The surface covered by this nanobody is made up of the target's N-terminal segment and several neighboring loops and strand ends. The target is a DUF1273 domain-containing protein from Eubacteriales, and the sequence used may be a single domain of it. All structures and outcomes here come from a structural model, so they are plausible predictions that no experiment has checked.

Target sequence: MDTRKFTCCFTGHRPQAFPWGYNEEDPRCVNLKHRLKGEILCAIHDHDIHYFLSGMAQGVDTWAAEMVLELQRDYSISLECVLPCRDQASHWPYESRRRYRSILQRCNQVTLLQSQYSQDCFQRRNQYMIDHSRLVIAVWNGTPSGTGNTVRYAKAMGKLVYTLTP

Starting nanobody: QVQLVETGGGLVQPGGSLRLSCAASGFTFSKYLMGWARQVPGKGLEWVSYIGTGGSTDYQDSVKGRFTISRDNAKSTVYLQMNSLKPEDTAVYYCATLNPGGNFNFSGFSWGQGTQVTVSS

Computed backbone of the complex, before any changes:
């Protein structure tokens, strides 16, 4: 039995890559979040996705994780948080660390890939999520980035990739 | 208050067919992934098939081409059509639904009480 058939993961930009930065009240951010939630609903309805993986980076990963937890009220779906190391959020602002911990307490499974930071831990986390998924929802502006690398890896591995442009 | 009630089990000769039904209540059936598992004598519980909310299916290798899972959302019922039955298909068959927040481990599901299928000459 191959449960990847029912699994989707996320990849996308961190707040610094957007013109609004950390200002989530900006209408452009509000619009992007509406479109992201729409893609999650399409994944559920059109692609039979019941299991979601988020890498829990700031920005897209965090927004997607919160949307999955919200939608869990209405659907038999689950969130797994896939962490590259213990220290991913250690240097983030206080409110971002609180948000991160809150999601980790509410999610249905936490997978910690390694204890300590290494130069390649984020790449390993991204590849792990792609390898365990059939579908990828990407929020990518098209420029060279970690998101772009992850999209290329997903396509090379034969995964379905749906890309939102900010 | 999730209730899953399996019917359709029984005794059948090798090569025969059976259709199992699972009537579901206590949740919004159309929003839930459904599955069938079986407990073979002398073995543990094993997955047989899954069906997603939109009808995507998956099967254990040993039943592919012989078993078909389906669902009728209007009747809140999931089915397992079992053709070309073999003695090794003898088991208690359980209907299951994936709980919100469950993973694909057995503990992530809610279960029916099961129906016996016996394939014997």
């Amino acid at each position: 039995m191959d449960t990847r058939k029912f699994t989707c993961c996320f990849t996308g930009h961190r707040p610094q890559a957007f013109p609004w930065g950390y200002n989530e009240e900006d209408p452009r951010c509000v619009n992007l979040k509406h479109r992201l939630k729409g893609e999650i609903l399409c994944a559920i309805h059109d692609h039979d996705i019941h299991y979601f993986l988020s890498g829990m980076a700031q920005g897209v990963d965090t927004w997607a994780a919160e949307m999955v937890l919200e939608l869990q009220r209405d659907y038999s779906i689950s969130l797994e948080c896939v962490l590259p190391c213990r220290d991913q959020a250690s240097h983030w602002p206080y409110e971002s660390r609180r948000r991160y911990r809150s999601i980790l307490q509410r999610c249905n499974q936490v997978t910690l890939l390694q204890s300590q930071y290494s130069q390649d831990c984020f790449q390993r986390r991204n590849q792990y999520m792609i390898d365990h998924s059939r579908l990828v929802i990407a929020v990518w502006n098209g420029t060279p980035s970690g998101t772009g690398n992850t999209v290329r890896y997903a396509k090379a591995m034969g995964k379905l990739v749906y890309t939102l442009t900010p | 208050q999730v209730q899953l009630v399996e019917t359709g089990g029984g005794l059948v000769q090798p090569g025969g067919s059976l259709r199992l039904s699972c009537a579901a209540s206590g949740f919004t059936f159309s929003k839930y992934l459904m599955g069938w598992a079986r407990q073979v004598p002398g073995k543990g519980l094993e997955w047989v098939s899954y069906i997603g909310t939109g009808g995507s299916t998956d099967y254990q290798d040993s039943v592919k081409g012989r078993f078909t899972i389906s669902r009728d959302n209007a009747k809140s019922t999931v089915y397992l059509q079992m053709n070309s039955l073999k003695p090794e298909d003898t088991a208690v068959y359980y209907c299951a639904t994936l709980n919100p927040g469950g993973n694909f481990n057995f503990s992530g599901f809610s279960w029916g009480q099961g129906t016996q299928v016996t394939v014997s000459s």

Residues are numbered sequentially along each chain, not by an antibody scheme. At the start, the binder's CDR1 lies by target Tyr75, Ser76, Phe6 and His50. CDR2 meets Met1, Asp2, Lys5 and Asp48, and CDR3 reaches Tyr51, Ile77, Ser78, Asn108 and Gln109. Each round is built on the current lead, initially the starting design, and compared with it.

Round 1 introduces T57S/L98Y. Binder Thr57, in CDR2, hydrogen-bonds through its backbone to target Lys5, while Leu98, in CDR3, only grazes target His50 and Ser76. The pair is strongly disfavored by the calculation and is dropped. The model cannot place the variant reliably. Serine could in principle keep the backbone bond, which casts suspicion on the bulkier tyrosine, but the effects cannot be separated.

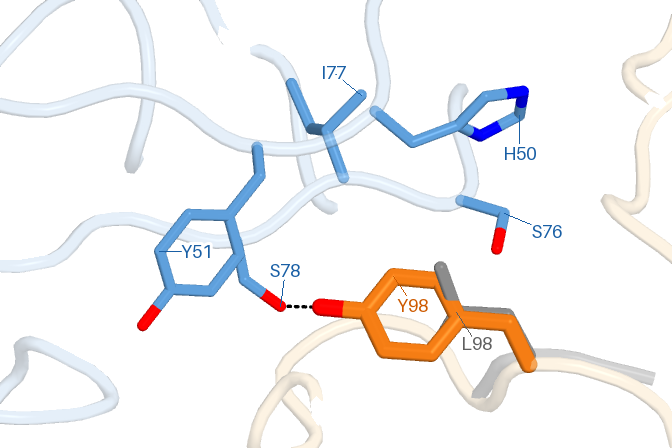
L98Y beside target His50, Tyr51 and Ser76 to Ser78, with the old side chain gray, the new one orange and target residues blue. These views use one predicted model apiece and draw its polar contacts as dashes; the text counts only contacts that most of the models share.

Round 2 tests G102P in CDR3, where the glycine backbone hydrogen-bonds to target Ser78. The substitution is predicted to be severely damaging. Pro102 loses that bond and merely brushes target Tyr51. Binder Lys31, Leu33 and Pro100 also lose contacts with target Ser76, although binder Gly55 gains a backbone bond to Asp48. Proline lacks an amide hydrogen and restricts the backbone, so it probably disrupts the way this loop lies against the target.

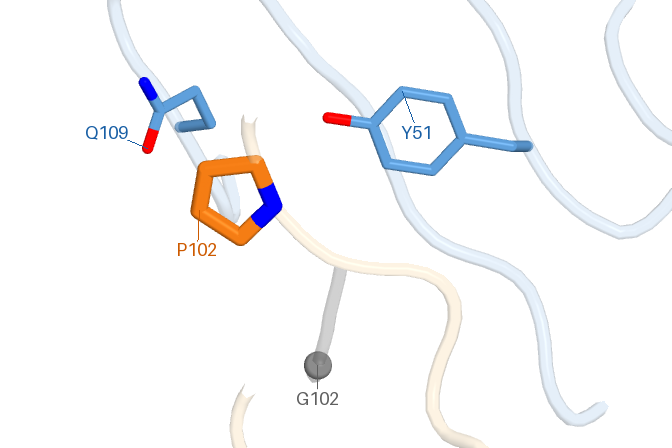
G102P near target Tyr51 and Gln109, with the old binder laid onto the new pose.

In round 3 the substitutions are L33Y/P100G. Binder Leu33, in CDR1, rests against target Phe6 and His50 and makes a backbone bond to Ser76, which Pro100 of CDR3 also touches. The calculation strongly disfavors the variant, and no dependable complex emerges. Tyrosine may crowd the space that leucine fills, or glycine may loosen CDR3.

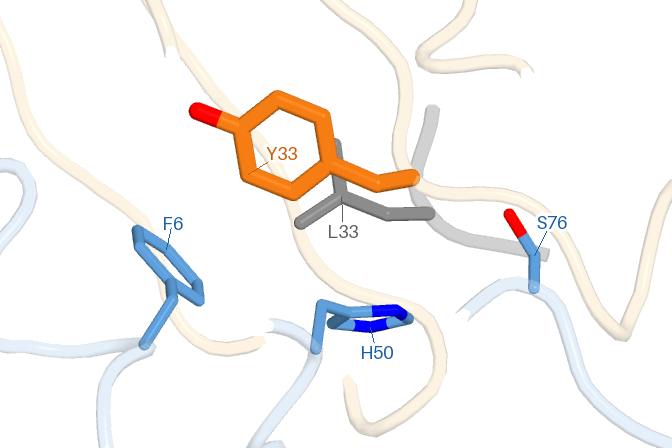
L33Y with target Phe6, His50 and Ser76.

Round 4 combines Y32L/N103H. In the binder, Tyr32 of CDR1 contacts target Ser76, and Asn103 of CDR3 lies against target Tyr51 while hydrogen-bonding to Gln109. These changes are predicted to be highly damaging. The binding arrangement becomes uncertain, leaving no contacts to show which is responsible.

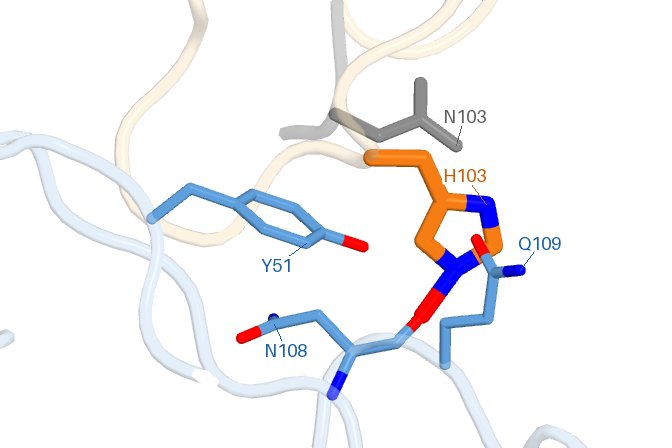
N103H with target Tyr51, Asn108 and Gln109.

Round 5 makes the substitution K31V in CDR1. Binder Lys31 leans on target Tyr75 and hydrogen-bonds through its backbone to Ser76. Valine is predicted to be tolerated, with no clear gain, so the starting design remains the current lead. Val31 keeps the Tyr75 contact but not the Ser76 bonds. A backbone bond to Ser76 is lost from binder Leu33 and gained by Leu98, and Thr53 stops touching target His50. Neither the lysine's charge nor this particular bonding pattern seems essential.

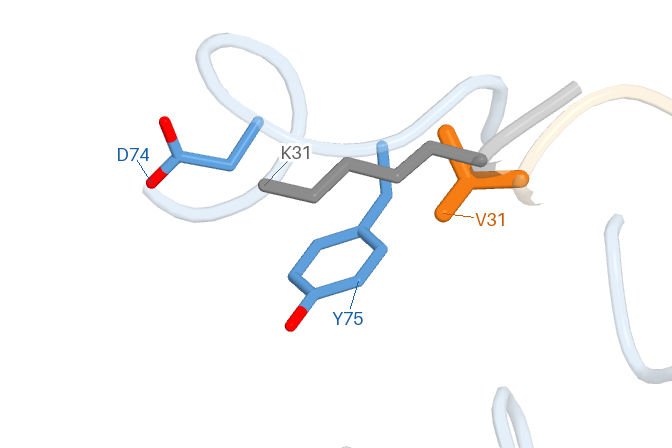
K31V beside target Asp74 and Tyr75.

Round 6 pairs D58H/L98S. Binder Asp58, in CDR2, sits against target Met1 and Lys5 and hydrogen-bonds to the backbone of Asp2, whereas Leu98 has only its light contact with His50 and Ser76. The result is heavily disfavored by the calculation, which finds no trustworthy placement. Removing a negative charge beside target Lys5 is a plausible cause, though the leucine may also be needed to support CDR3.

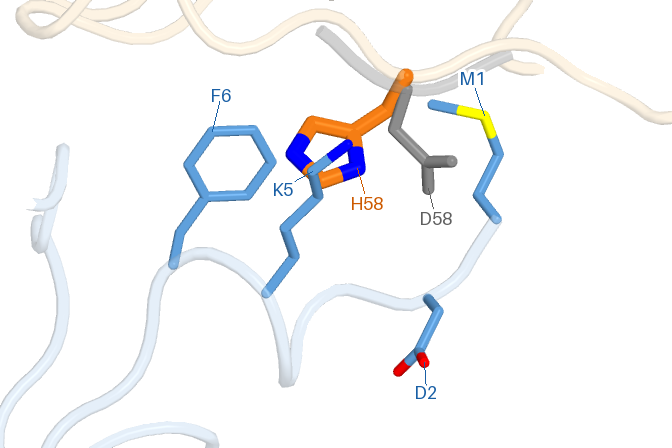
D58H near target Met1, Asp2, Lys5 and Phe6, with the variant laid onto the earlier design's pose.

Y32W/G101S follows in round 7. Binder Tyr32 touches target Ser76. Gly101, in CDR3, pairs backbone to backbone with target Ile77 and also bonds to Ser78 and Asn108. The combination is predicted to be very damaging, and the model settles on no reliable pose. So close a backbone approach may leave no room for a serine side chain, but the larger tryptophan could contribute too.

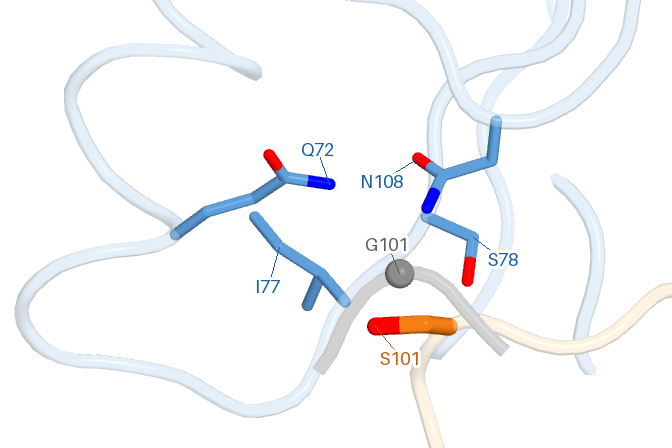
G101S among target Gln72, Ile77, Ser78 and Asn108.

Round 8 applies L33Y/G101N, replacing the binder leucine that meets target Phe6 and His50 and the glycine that bonds to Ile77, Ser78 and Asn108. The calculation strongly disfavors it, again without a credible complex. Both substitutions add bulk at close contacts, and either could be responsible.

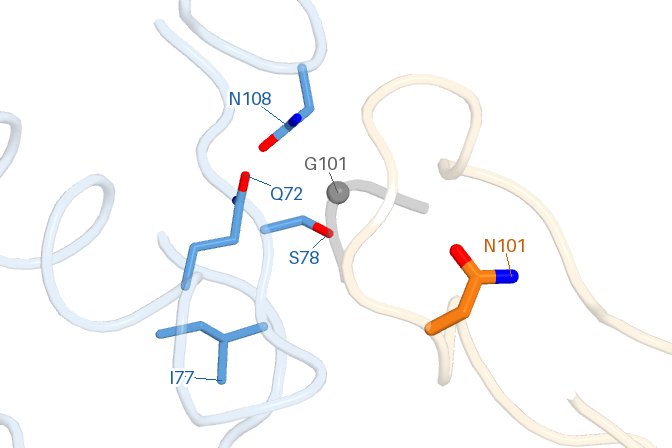
G101N near target Gln72, Ile77, Ser78 and Asn108, with the variant laid onto the earlier design's pose.

Round 9 alters CDR2 with T53S/D58E. Binder Thr53 hydrogen-bonds to target Asp48 and rests against His50, and Asp58 contacts target Met1, Asp2 and Lys5. The pair is favored by the calculation and becomes the current lead. Ser53 bonds to both Asp48 and His50 through its side chain and backbone, and Glu58 forms a salt bridge with Lys5. Elsewhere in the binder, Tyr50 gains contact with target Thr3 and Gly55 bonds to Asp48. Lys31 and Leu33 release their bonds to target Ser76, and Lys31 bonds to the Asp74 backbone instead. Losing a methyl group may let the serine fit more closely, and glutamate's extra length may bring its charge to the lysine. Neither can be credited alone.

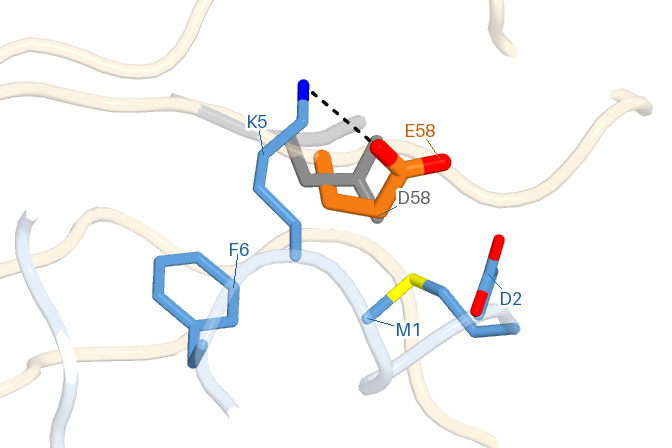
D58E with target Met1, Asp2, Lys5 and Phe6.

Round 10 examines S53G/L98F. Binder Ser53 bonds to target Asp48 and His50, and Leu98 now has a backbone bond to Ser76. The variant is predicted to be damaging and is set aside. Gly53 retains the backbone bonds but has no hydroxyl to supply the others. Phe98 keeps the Ser76 bond and adds contact with target His50 and Ser78, while binder Asn103 loses touch with Tyr51. The missing hydroxyl may be the cost, or the new ring may displace CDR3.

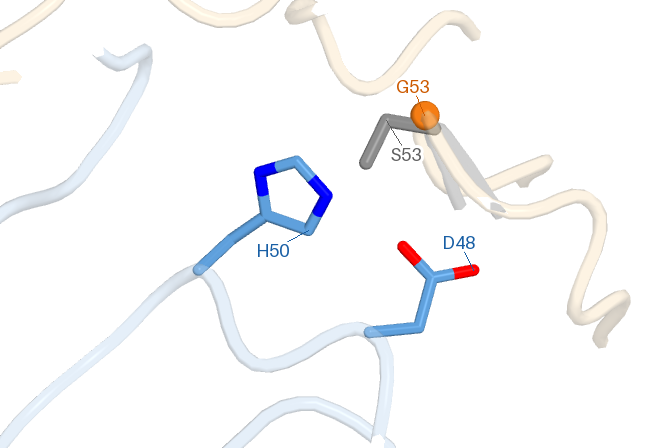
S53G with target Asp48 and His50.

In round 11, Y32R/G54I replaces the CDR1 tyrosine lying against target Ser76 and a CDR2 glycine whose backbone bonds to target Asp48. This is predicted to be advantageous, and both substitutions enter the current lead. Ile54 preserves the backbone bond and lays its side chain against Asp46 and Asp48. Arg32 only skims target His50 and Ser76, and binder Leu98 loses its Ser76 bond. The added packing at position 54 is the more visible explanation, although the arginine's share is unknown.

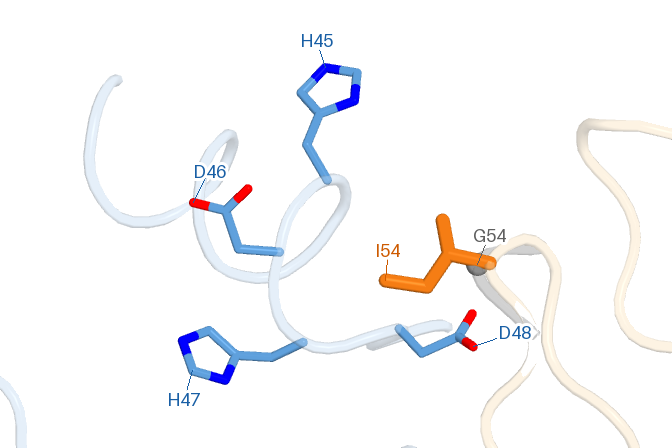
G54I beside target His45, Asp46, His47 and Asp48.

Round 12 tries I54V/L98V. Binder Ile54 covers target Asp46 and Asp48, and Leu98 lightly touches His50 and Ser76. The calculation disfavors the pair. Val54 holds on to Asp48 but no longer reaches Asp46, and Val98 grazes only Ser76. Binder Gly101 also loses its bonds to target Ile77 and Ser78. The shorter side chains may cover less of the target or support CDR3 less well.

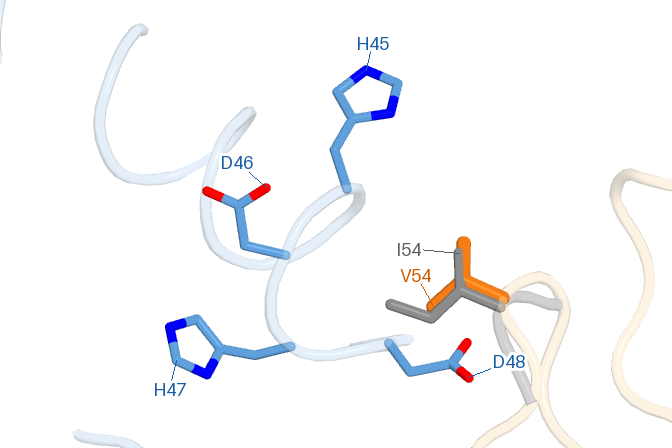
I54V beside target His45, Asp46, His47 and Asp48.

Round 13 tests G101T alone, at the binder glycine that bonds to target Ile77, Ser78 and Asn108. Threonine is predicted to be severely damaging. Only the Asn108 bond survives. A side chain here probably keeps the loop from approaching the target backbone, which also fits the serine and asparagine variants.

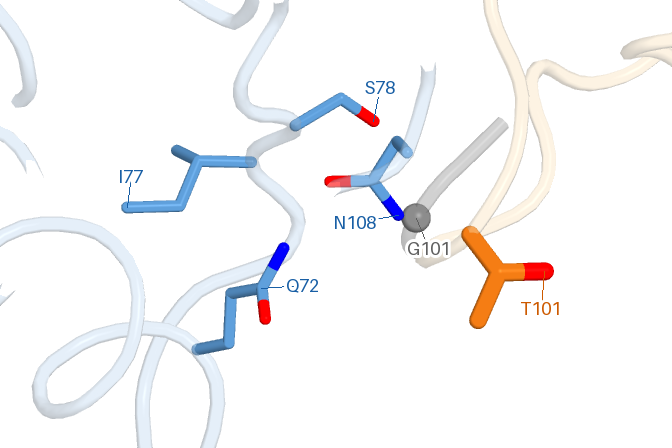
G101T among target Gln72, Ile77, Ser78 and Asn108.

Round 14 makes N103T, where the binder asparagine contacts target Tyr51 and hydrogen-bonds to Gln109. The substitution is favored by the calculation and joins the current lead. Thr103 gives up the hydrogen bond and nestles against both Tyr51 and Gln109. A compact, branched side chain apparently fits this spot well enough to outweigh the lost bond. The larger histidine of round 4 is consistent with that reading, though it was not tested alone.

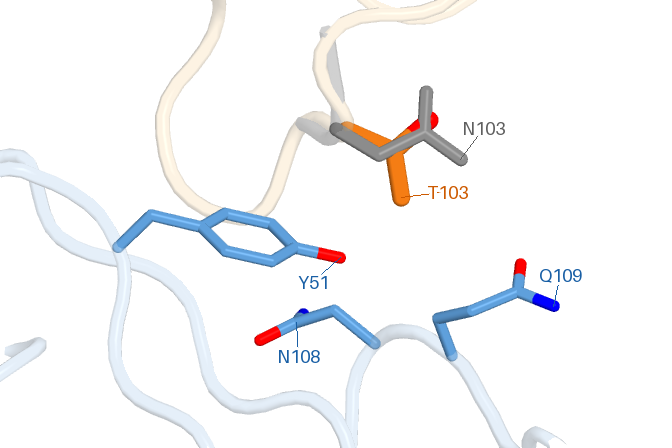
N103T with target Tyr51, Asn108 and Gln109.

Round 15 introduces K31R/I54R. Binder Lys31 bonds to the backbone of target Asp74, and Ile54 lies over Asp46 and Asp48. The pair is predicted to be tolerated but brings no clear advantage, and is not carried forward. Arg31 repeats the lysine's bond. Arg54 keeps Asp48 and trades Asp46 for His45, touching it and bonding to its backbone, while binder Ser56 loses contact with target Lys5. Neither arginine forms a salt bridge with the nearby aspartates, and the changes seem to exchange contacts of similar value.

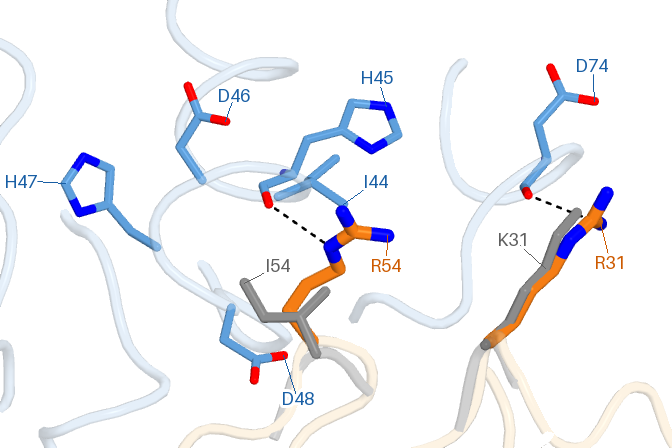
I54R and K31R with target Ile44 to Asp48 and Asp74.

Round 16 combines L33R/Y50I. Binder Leu33 meets target Phe6 and His50, and Tyr50 of CDR2 spans target Met1, Thr3 and Phe6. The calculation strongly disfavors this variant and gives it no dependable position on the target. Placing a charge against Phe6 and removing the aromatic ring that covers it could each spoil this largely nonpolar contact.

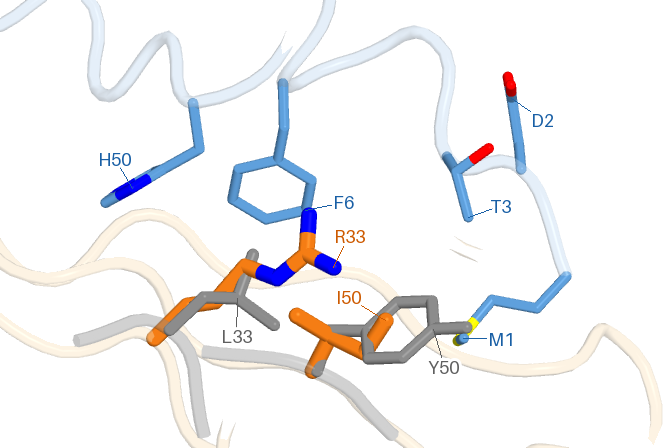
Y50I and L33R with target Met1, Asp2, Thr3, Phe6 and His50.

The best design overall is the lead from round 14, carrying Y32R/T53S/G54I/D58E/N103T. The calculation favors it over the starting nanobody by a large margin and models its interface with confidence.

Final nanobody: QVQLVETGGGLVQPGGSLRLSCAASGFTFSKRLMGWARQVPGKGLEWVSYIGSIGSTEYQDSVKGRFTISRDNAKSTVYLQMNSLKPEDTAVYYCATLNPGGTFNFSGFSWGQGTQVTVSS

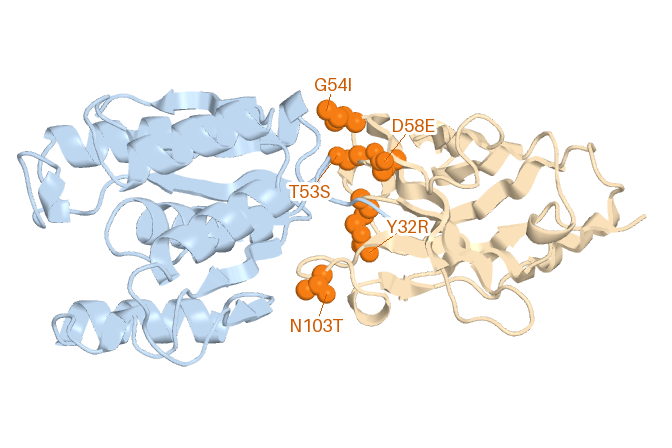
The final complex, with the target pale blue, the binder pale orange and side chains that differ from the start shown as orange spheres.

For this target, the predictions favor nonpolar and aromatic cover over the N-terminal segment. Binder Leu33, Tyr50 and Phe104 surround target Phe6, and framework Trp47 touches Met1. In CDR2, they favor a small hydroxyl side chain at binder position 53 for target Asp48 and His50, alongside backbone bonds from positions 53 to 56 to Asp48. Position 54 appears to suit a side chain that reaches beyond Asp48, as isoleucine and arginine do. Glutamate at 58 pairs with target Lys5, despite lying near the like-charged Asp2. These CDR2 preferences all rest on paired substitutions.

The clearest evidence concerns CDR3, where the predictions favor glycine at binder position 101 against target Ser78 and Asn108, glycine over proline at 102, and a compact threonine at 103 against Tyr51 and Gln109. Binder position 31 is permissive, and arginine at 32 is retained without a clear role at the interface. The main things to avoid are a side chain at 101 and proline at 102. Replacing binder Leu33 or Leu98 also looks risky, since every variant that does so is disfavored, though always in the company of another substitution.